Designing a Minibinder Against an AMP-Binding Enzyme

An arginine on a loop of the target, just after a proline and a valine, offers a binder both a charged tip for hydrogen bonds and a long stem to lean on. The target is an AMP-binding enzyme, or possibly one domain of it, and the binder is a helical protein of 66 residues.

Target sequence: MIKTSDYRVGPFEVESALIEHPAVAEAAVVGSPDPVRWQLVKAFVVLKPGYSPSYELAKELVNHVSKSLSPYKVPRKIEFVNELPKTISGKIRRNELRKLEEDRYKKGEKSENEYTF

Starting binder: EFDALQEALLRFKDDPEMLDRIIYGYAYSYLRKGDEAEDPENRRYNYRQARAYADALVARLEARRQ

Here is the predicted structure of the unmutated complex.
């Protein structure tokens, strides 16, 4: 459950909406720390072969999600990654992604493949 | 615009005056998006976001008035 200042967002429905897009191989949605809003909805996206990270593709994903979910659930951040961390059983390790976001926040760092909306 | 605000936010999150300016920037940007929105749901969303950032700024300024 991702908690922003005014609402709560379940990561599964956002992930499901993203995976429906033809360019998306995998998606993981977590809360990203924010000094004003507590958390923002952030998606880590693995692209299928033949697709490259870009602002235009990230915006296309955001628009895609907006067609099926309320605006409050649409990701504010999209980051393209080559792979997602997984357990031995193949489950995505979202706690590892949350820790990455917390560490980046403390350091004031932003990934070059992260796009904000 | 939002990418620039987010970069500034991460860089200056511990600078109270800069953070206030960034929050103002978010409020103004969402207000403009609300004014430009064609869909009523998107318009309401953007105006609500603008208000949230404006309220946050007011609260921060009141806390520092001492």
């Amino acid at each position: 459950m991702i908690k922003t200042s005014d609402y709560r967002v379940g990561p599964f429905e956002v992930e499901s909406a993203l995976i429906e897009h033809p360019a998306v191989a995998e998606a993981a949605v977590v809360g990203s720390p924010d000094p004003v809003r507590w958390q923002l909805v952030k998606a880590f996206v693995v692209l299928k072969p033949g697709y490259s990270p870009s602002y235009e593709l990230a915006k296309e994903l955001v628009n895609h999600v907006s067609k099926s979910l309320s605006p409050y659930k649409v990701p504010r951040k999209i980051e393209f990654v080559n792979e997602l961390p997984k357990t031995i059983s193949g489950k995505i390790r979202r706690n590892e992604l949350r820790k990455l976001e917390e560490d980046r926040y403390k350091k004031g760092e932003k990934s070059e493949n992260e796009y904000t909306f | 615009e939002f990418d620039a605000l987010q970069e500034a936010l991460l860089r200056f999150k511990d600078d109270p005056e800069m953070l206030d300016r960034i929050i103002y920037g978010y409020a103004y940007s969402y207000l403009r998006k609300g004014d430009e929105a064609e869909d009523p749901e998107n318009r309401r969303y953007n105006y609500r976001q603008a208000r949230a950032y404006a309220d946050a700024l007011v609260a921060r300024l009141e806390a520092r008035r001492q």

All the structures and binding effects described here are computed by a prediction model, and none is measured at the bench.

That arginine is the target's R37, and it begins with the binder's Q49 and Y53 against it. The binder's third helix also covers the target's P71 and Y72, its second reaches V36 and R76, and its first runs past Y105, K110 and T116. Each mutant is built from the best design so far, the incumbent, and compared with it. Edited positions always belong to the binder.

1. We begin with E to R at position 7 and N to W at position 42. E7, in the first helix, only grazes the target's K110, and N42, in the third, only grazes its P71. Does this mutant represent an improvement in binding? Prediction: yes, an improvement. W42 lies against the target's S66, P71 and V74, while R7 rests on K110 despite their like charges. A broad ring plausibly covers that largely nonpolar patch better than a small amide, though this mutant cannot separate the edits. Both go into the new incumbent.

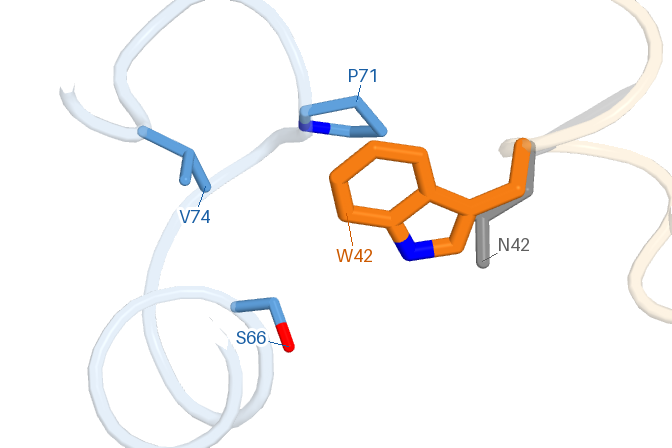
N to W at position 42 beside the target's S66, P71 and V74, with the old side chain gray, the new one orange and target residues blue. In every panel, a dashed line is a polar contact in that particular model; the discussion ignores those that don't recur across predictions.

2. Take L to Q at position 10 with Y to S at position 45. L10, in the first helix, sits against the target's Y105, G108 and K110, and Y45, in the third, against its P71 and Y72. Hypothetically, would these edits make binding worse or better? Prediction: much worse. The model cannot place the binder with confidence. Replacing nonpolar surface with polar groups probably weakens both patches, but either edit could be responsible.

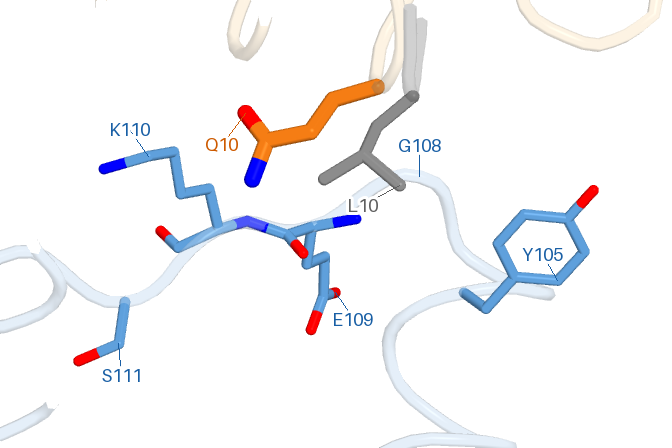
L to Q at position 10, placed on the earlier pose, with the target's Y105, G108, K110 and neighbors.

3. Consider L to I at position 9, where the first helix leans on the target's P35. May I ask whether this is bad news for binding? Prediction: yes, bad news. I9 still meets P35, but contacts rearrange elsewhere: the binder's K13 trades the target's P35 for K106, and its Y53 loses a hydrogen bond to R76. Isoleucine branches closer to the backbone and may fit this helix less comfortably.

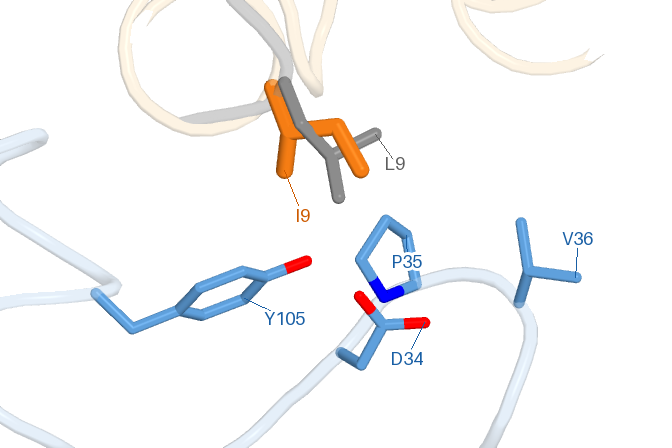
L to I at position 9 with the target's D34, P35, V36 and Y105.

4. The edit is Y to P at position 26, a second-helix residue that just brushes the target's R76. Could it give the binder a tighter hold? Prediction: no, a far looser hold, with no reliable placement on the target. Proline lacks the backbone hydrogen a helix needs, so the likely damage is to the binder's own fold.

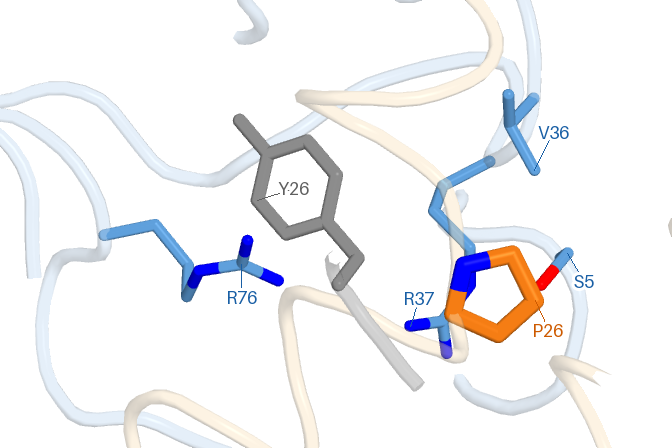
Y to P at position 26, placed on the earlier pose, with the target's S5, V36, R37 and R76.

5. Now try A to K at position 52, in the third helix, where alanine scarcely reaches the target's R37. In your view, does this make the binder stick better? Prediction: yes, it improves binding. K52 lies along the target's S5 and forms a salt bridge with the target's D6. Elsewhere, the binder's Y30 moves its hydrogen bond from R76 to R37, and its K13 leaves P35 for K106. Lysine appears to supply the length and charge to reach an acid that alanine cannot. This mutant becomes the incumbent.

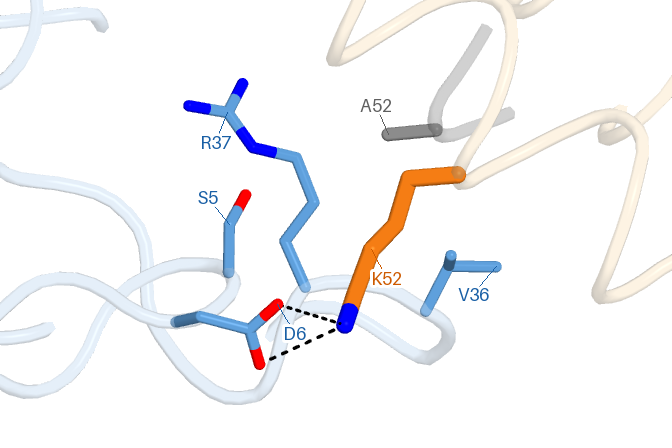
A to K at position 52 with the target's S5, D6, V36 and R37.

6. Consider S to A at position 29, a second-helix residue with no lasting target contact. Is this mutant an improvement? Prediction: no, binding is about the same. Alanine makes no steady contact either, which probably explains why the swap matters so little. The incumbent keeps its serine.

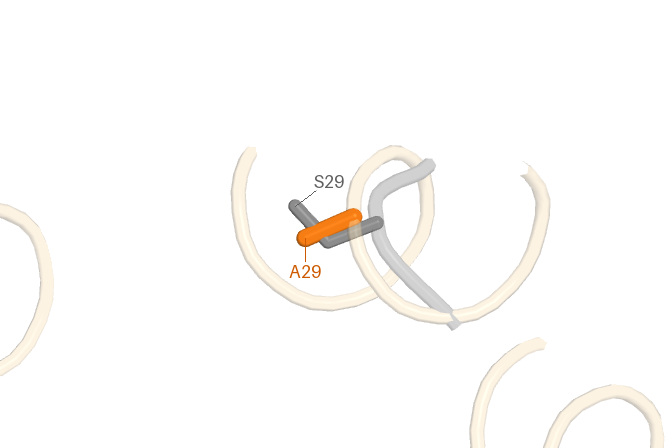
S to A at position 29, with no target residue near enough to draw.

7. Take Q to D at position 49. In the incumbent, this third-helix glutamine rests on the target's R37 and hydrogen bonds to S5, R37 and Y72. Would the edit make binding worse or better? Prediction: much worse. D49 forms salt bridges with the target's R37 and R76, but the bonds to S5 and Y72 go, and the binder's D3 and Q6 lose packing against T116. The salt bridges may not repay the cost of stripping water from a short, charged side chain.

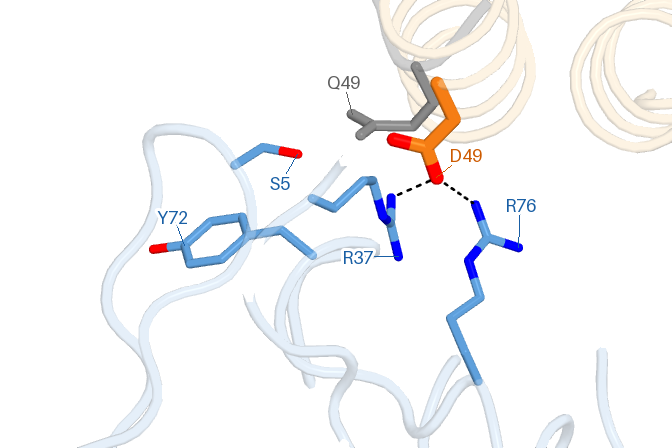
Q to D at position 49 with the target's S5, R37, Y72 and R76.

8. The edit is K to R at position 13. From the loop after the first helix, K13 lies against the target's Y105 and K106 and hydrogen bonds to their backbone. Is the swap bad news for binding? Prediction: yes, bad news. R13 keeps the same contacts, so they do not explain the decline. Perhaps lysine's compact tip suits those backbone oxygens better than arginine's broad one.

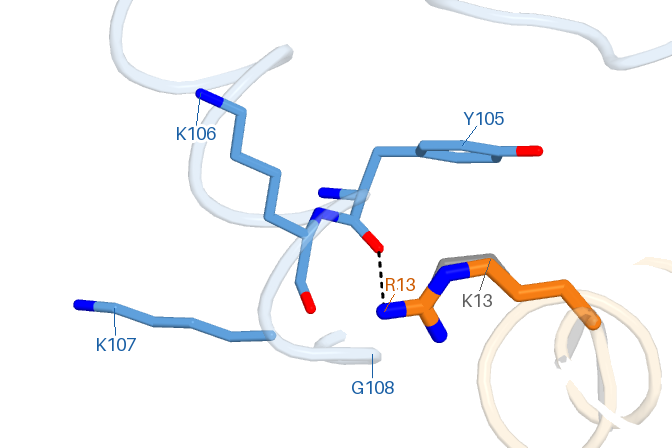
K to R at position 13 with the target's Y105, K106, K107 and G108.

9. Pair Y to R at position 45 with A to P at position 56, both in the third helix. Y45 covers the target's P71 and Y72 and hydrogen bonds to R37, while A56 touches V36. Could these edits tighten the hold? Prediction: no, the hold is far looser, and the model finds no convincing arrangement of the pair. Arginine brings positive charge near the target's R37, and proline may break the helix; either could suffice.

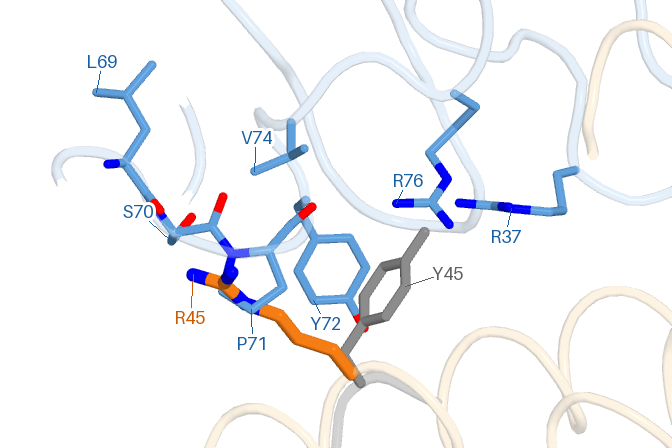
Y to R at position 45, placed on the earlier pose, with target residues including R37, P71, Y72 and R76.

10. Return to the lysine that bonds to the backbone of the target's Y105 and K106, with K to F at position 13. Does this make the binder stick better? Prediction: no, it makes binding much worse, and the binder's position becomes uncertain. Phenylalanine has neither a charge nor a side-chain hydrogen bond donor to offer that backbone, which may account for the loss.

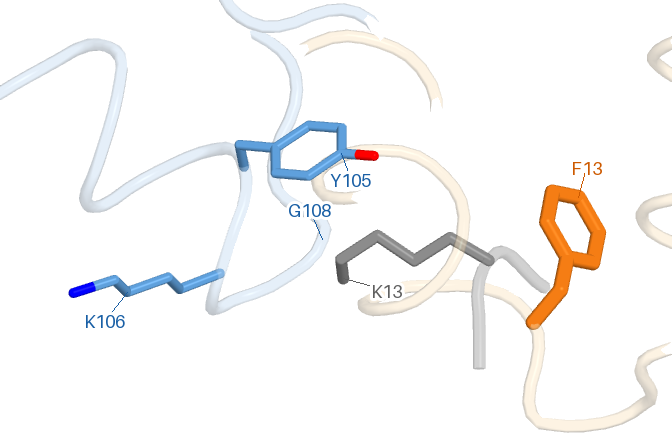
K to F at position 13, placed on the earlier pose, with the target's Y105, K106 and G108.

11. What about K to Y at position 13, replacing the same contacts with the target's Y105 and K106? Does this mutant represent an improvement? Prediction: no, a large regression, again without a trustworthy placement. Tyrosine can donate a hydrogen bond, so a donor alone seems insufficient. Taken together, the substitutions here suggest a need for a slim, flexible, positively charged side chain.

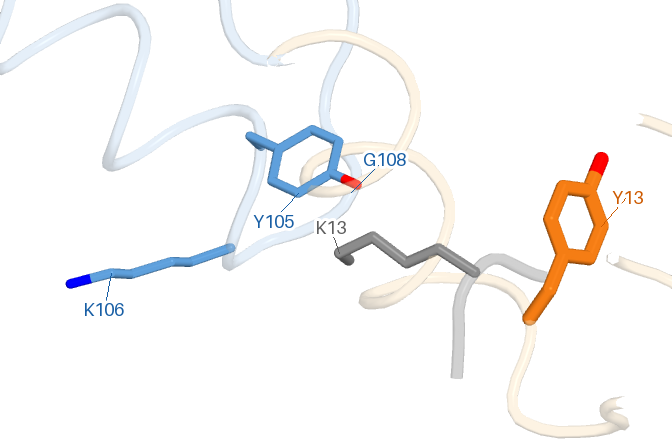
K to Y at position 13, placed on the earlier pose, with the target's Y105, K106 and G108.

12. Try A to V at position 56, where the third helix touches the target's V36. Hypothetically, is binding worse or better? Prediction: much worse. The model no longer settles on a dependable complex. There may be room for only a methyl group here, and valine also suits a helix less well than alanine.

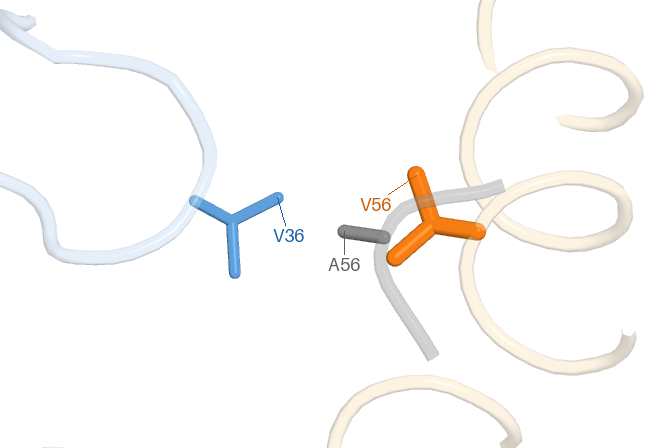
A to V at position 56 beside the target's V36.

13. The target's V36 also meets I23 of the binder's second helix. Would I to V at position 23 be bad news for binding? Prediction: yes, very bad news. V23 still touches V36, although the binder's Q49 loses its hydrogen bond to the target's S5. The shorter side chain may leave a gap, but the contacts hardly explain so large a drop.

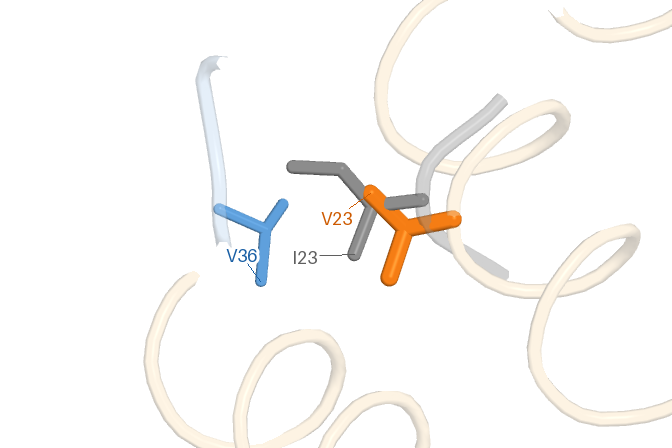
I to V at position 23 beside the target's V36.

14. Consider Q to D at position 6, where the first helix rests on the target's K110 and T116. Could this give a tighter hold? Prediction: yes, a tighter hold. The binder's new D6 forms a salt bridge with the target's R76. Its F2 also moves onto R76 and its Y53 packs against D34, while F2 and D3 give up contacts with T116. Pairing an acid with that arginine plausibly outweighs those losses. This mutant is the new incumbent.

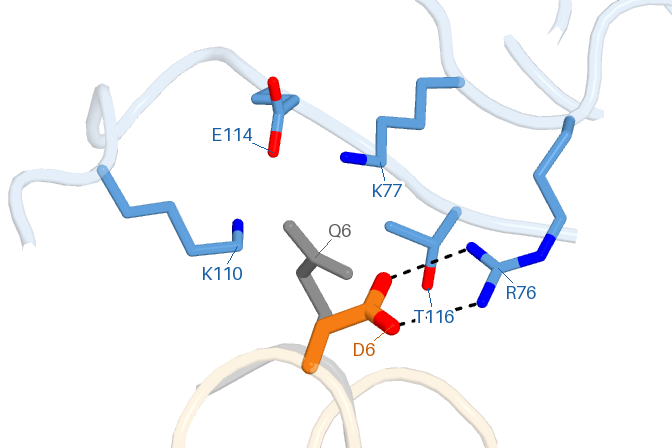
Q to D at position 6 with the target's R76, K77, K110, E114 and T116.

15. Now W to N at position 42 restores the starting residue, in place of a ring lying on the target's P71 and V74. Does the binder stick better? Prediction: no, binding is much worse. N42 only skims P71, and the binder's distant D6 switches its salt bridge from the target's R76 to K110. This edit isolates the tryptophan, showing that it matters in this incumbent, probably by covering the nonpolar patch and steadying the whole binder.

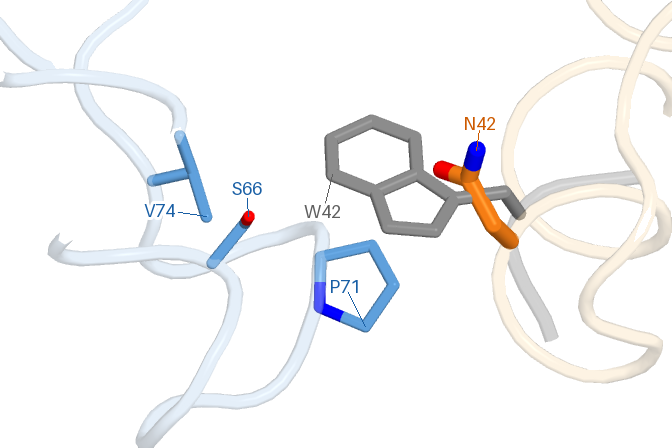
W to N at position 42 with the target's S66, P71 and V74.

16. Take D to E at position 6, lengthening the acid that pairs with the target's R76. Is this mutant an improvement? Prediction: no, a large regression. E6 pairs with the target's K77 instead and comes close to the like charge of its E114, while the binder's F2 returns from R76 to T116. The extra carbon seems to carry the right charge to a less favorable place.

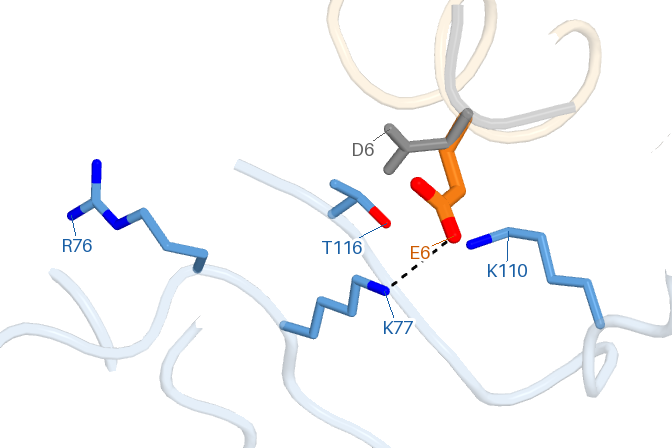
D to E at position 6 with the target's R76, K77, K110 and T116.

17. Combine D to S at position 3 with Y to I at position 45. D3, in the first helix, makes only glancing contact with the target's T116; Y45 covers its P71 and Y72 and bonds to R37. Would binding be worse or better? Prediction: much worse. The binder shifts on the target, S3 grazes K110, I45 keeps only P71, and the binder's D6 loses its bridge to R76. Removing the ring and hydroxyl is a plausible cause, but the edits are not tested apart.

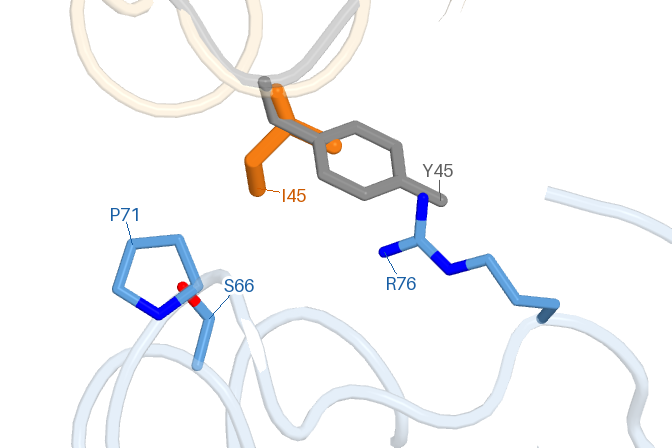
Y to I at position 45, with the old binder placed on the new pose, near the target's S66, P71 and R76.

18. Consider Q to L at position 49, replacing the glutamine that rests on the target's R37 and bonds to S5, R37 and Y72. Is this bad news for binding? Prediction: no, neither good nor bad. L49 gives up the hydrogen bonds but still lies against R37. Nonpolar packing may compensate, which suggests that aspartate's trouble here is its charge or shortness more than the missing bonds. The incumbent keeps glutamine.

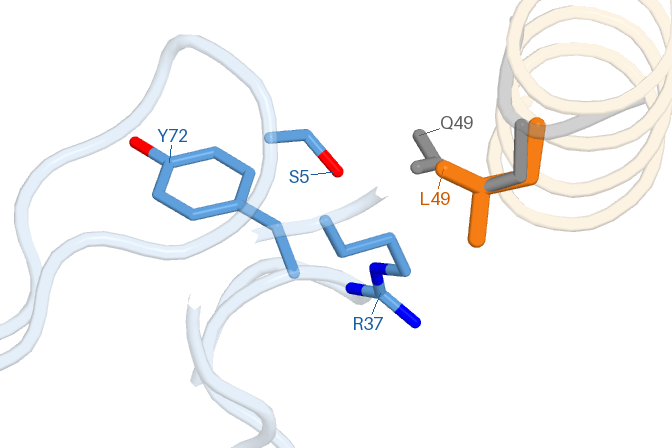
Q to L at position 49 with the target's S5, R37 and Y72.

The best design overall is mutant 14, which carries Q to D at position 6, E to R at position 7, N to W at position 42 and A to K at position 52. It is predicted to bind far better than the starting design, with a confidently modelled interface.

Final binder: EFDALDRALLRFKDDPEMLDRIIYGYAYSYLRKGDEAEDPEWRRYNYRQARKYADALVARLEARRQ

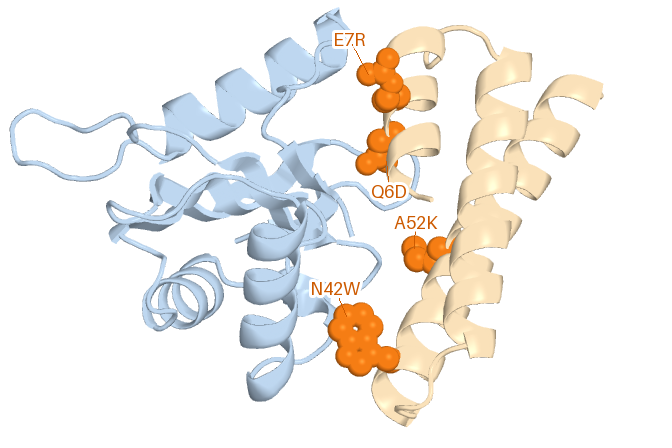
The whole final complex, with the target pale blue, the binder pale orange and side chains that differ from the start as orange spheres.

What, then, does this target want? The predictions favor a large aromatic ring at binder position 42, over the target's P71 and V74. They favor closely fitted nonpolar side chains around its P35 and V36: leucine at 9, isoleucine at 23 and alanine at 56. The binder's L10, on the target's Y105, and Y45, on P71 and Y72, also look worth keeping, although neither is edited alone. The same limit applies to the binder's R7, whose contribution is unknown.

Charges are favored where their reach matches a partner: aspartate at binder position 6 for the target's R76, lysine at 52 for the target's D6, and lysine at 13 for the backbone of Y105 and K106. Against the target's R37, position 49 accepts a neutral side chain of medium size, either glutamine or leucine.

The predictions argue against proline within the helices, aspartate at 49, glutamate at 6, and arginine or an aromatic ring at 13. Above all, they advise caution with swaps that look conservative, since adding, removing or moving a single carbon can be enough to weaken the modelled binding.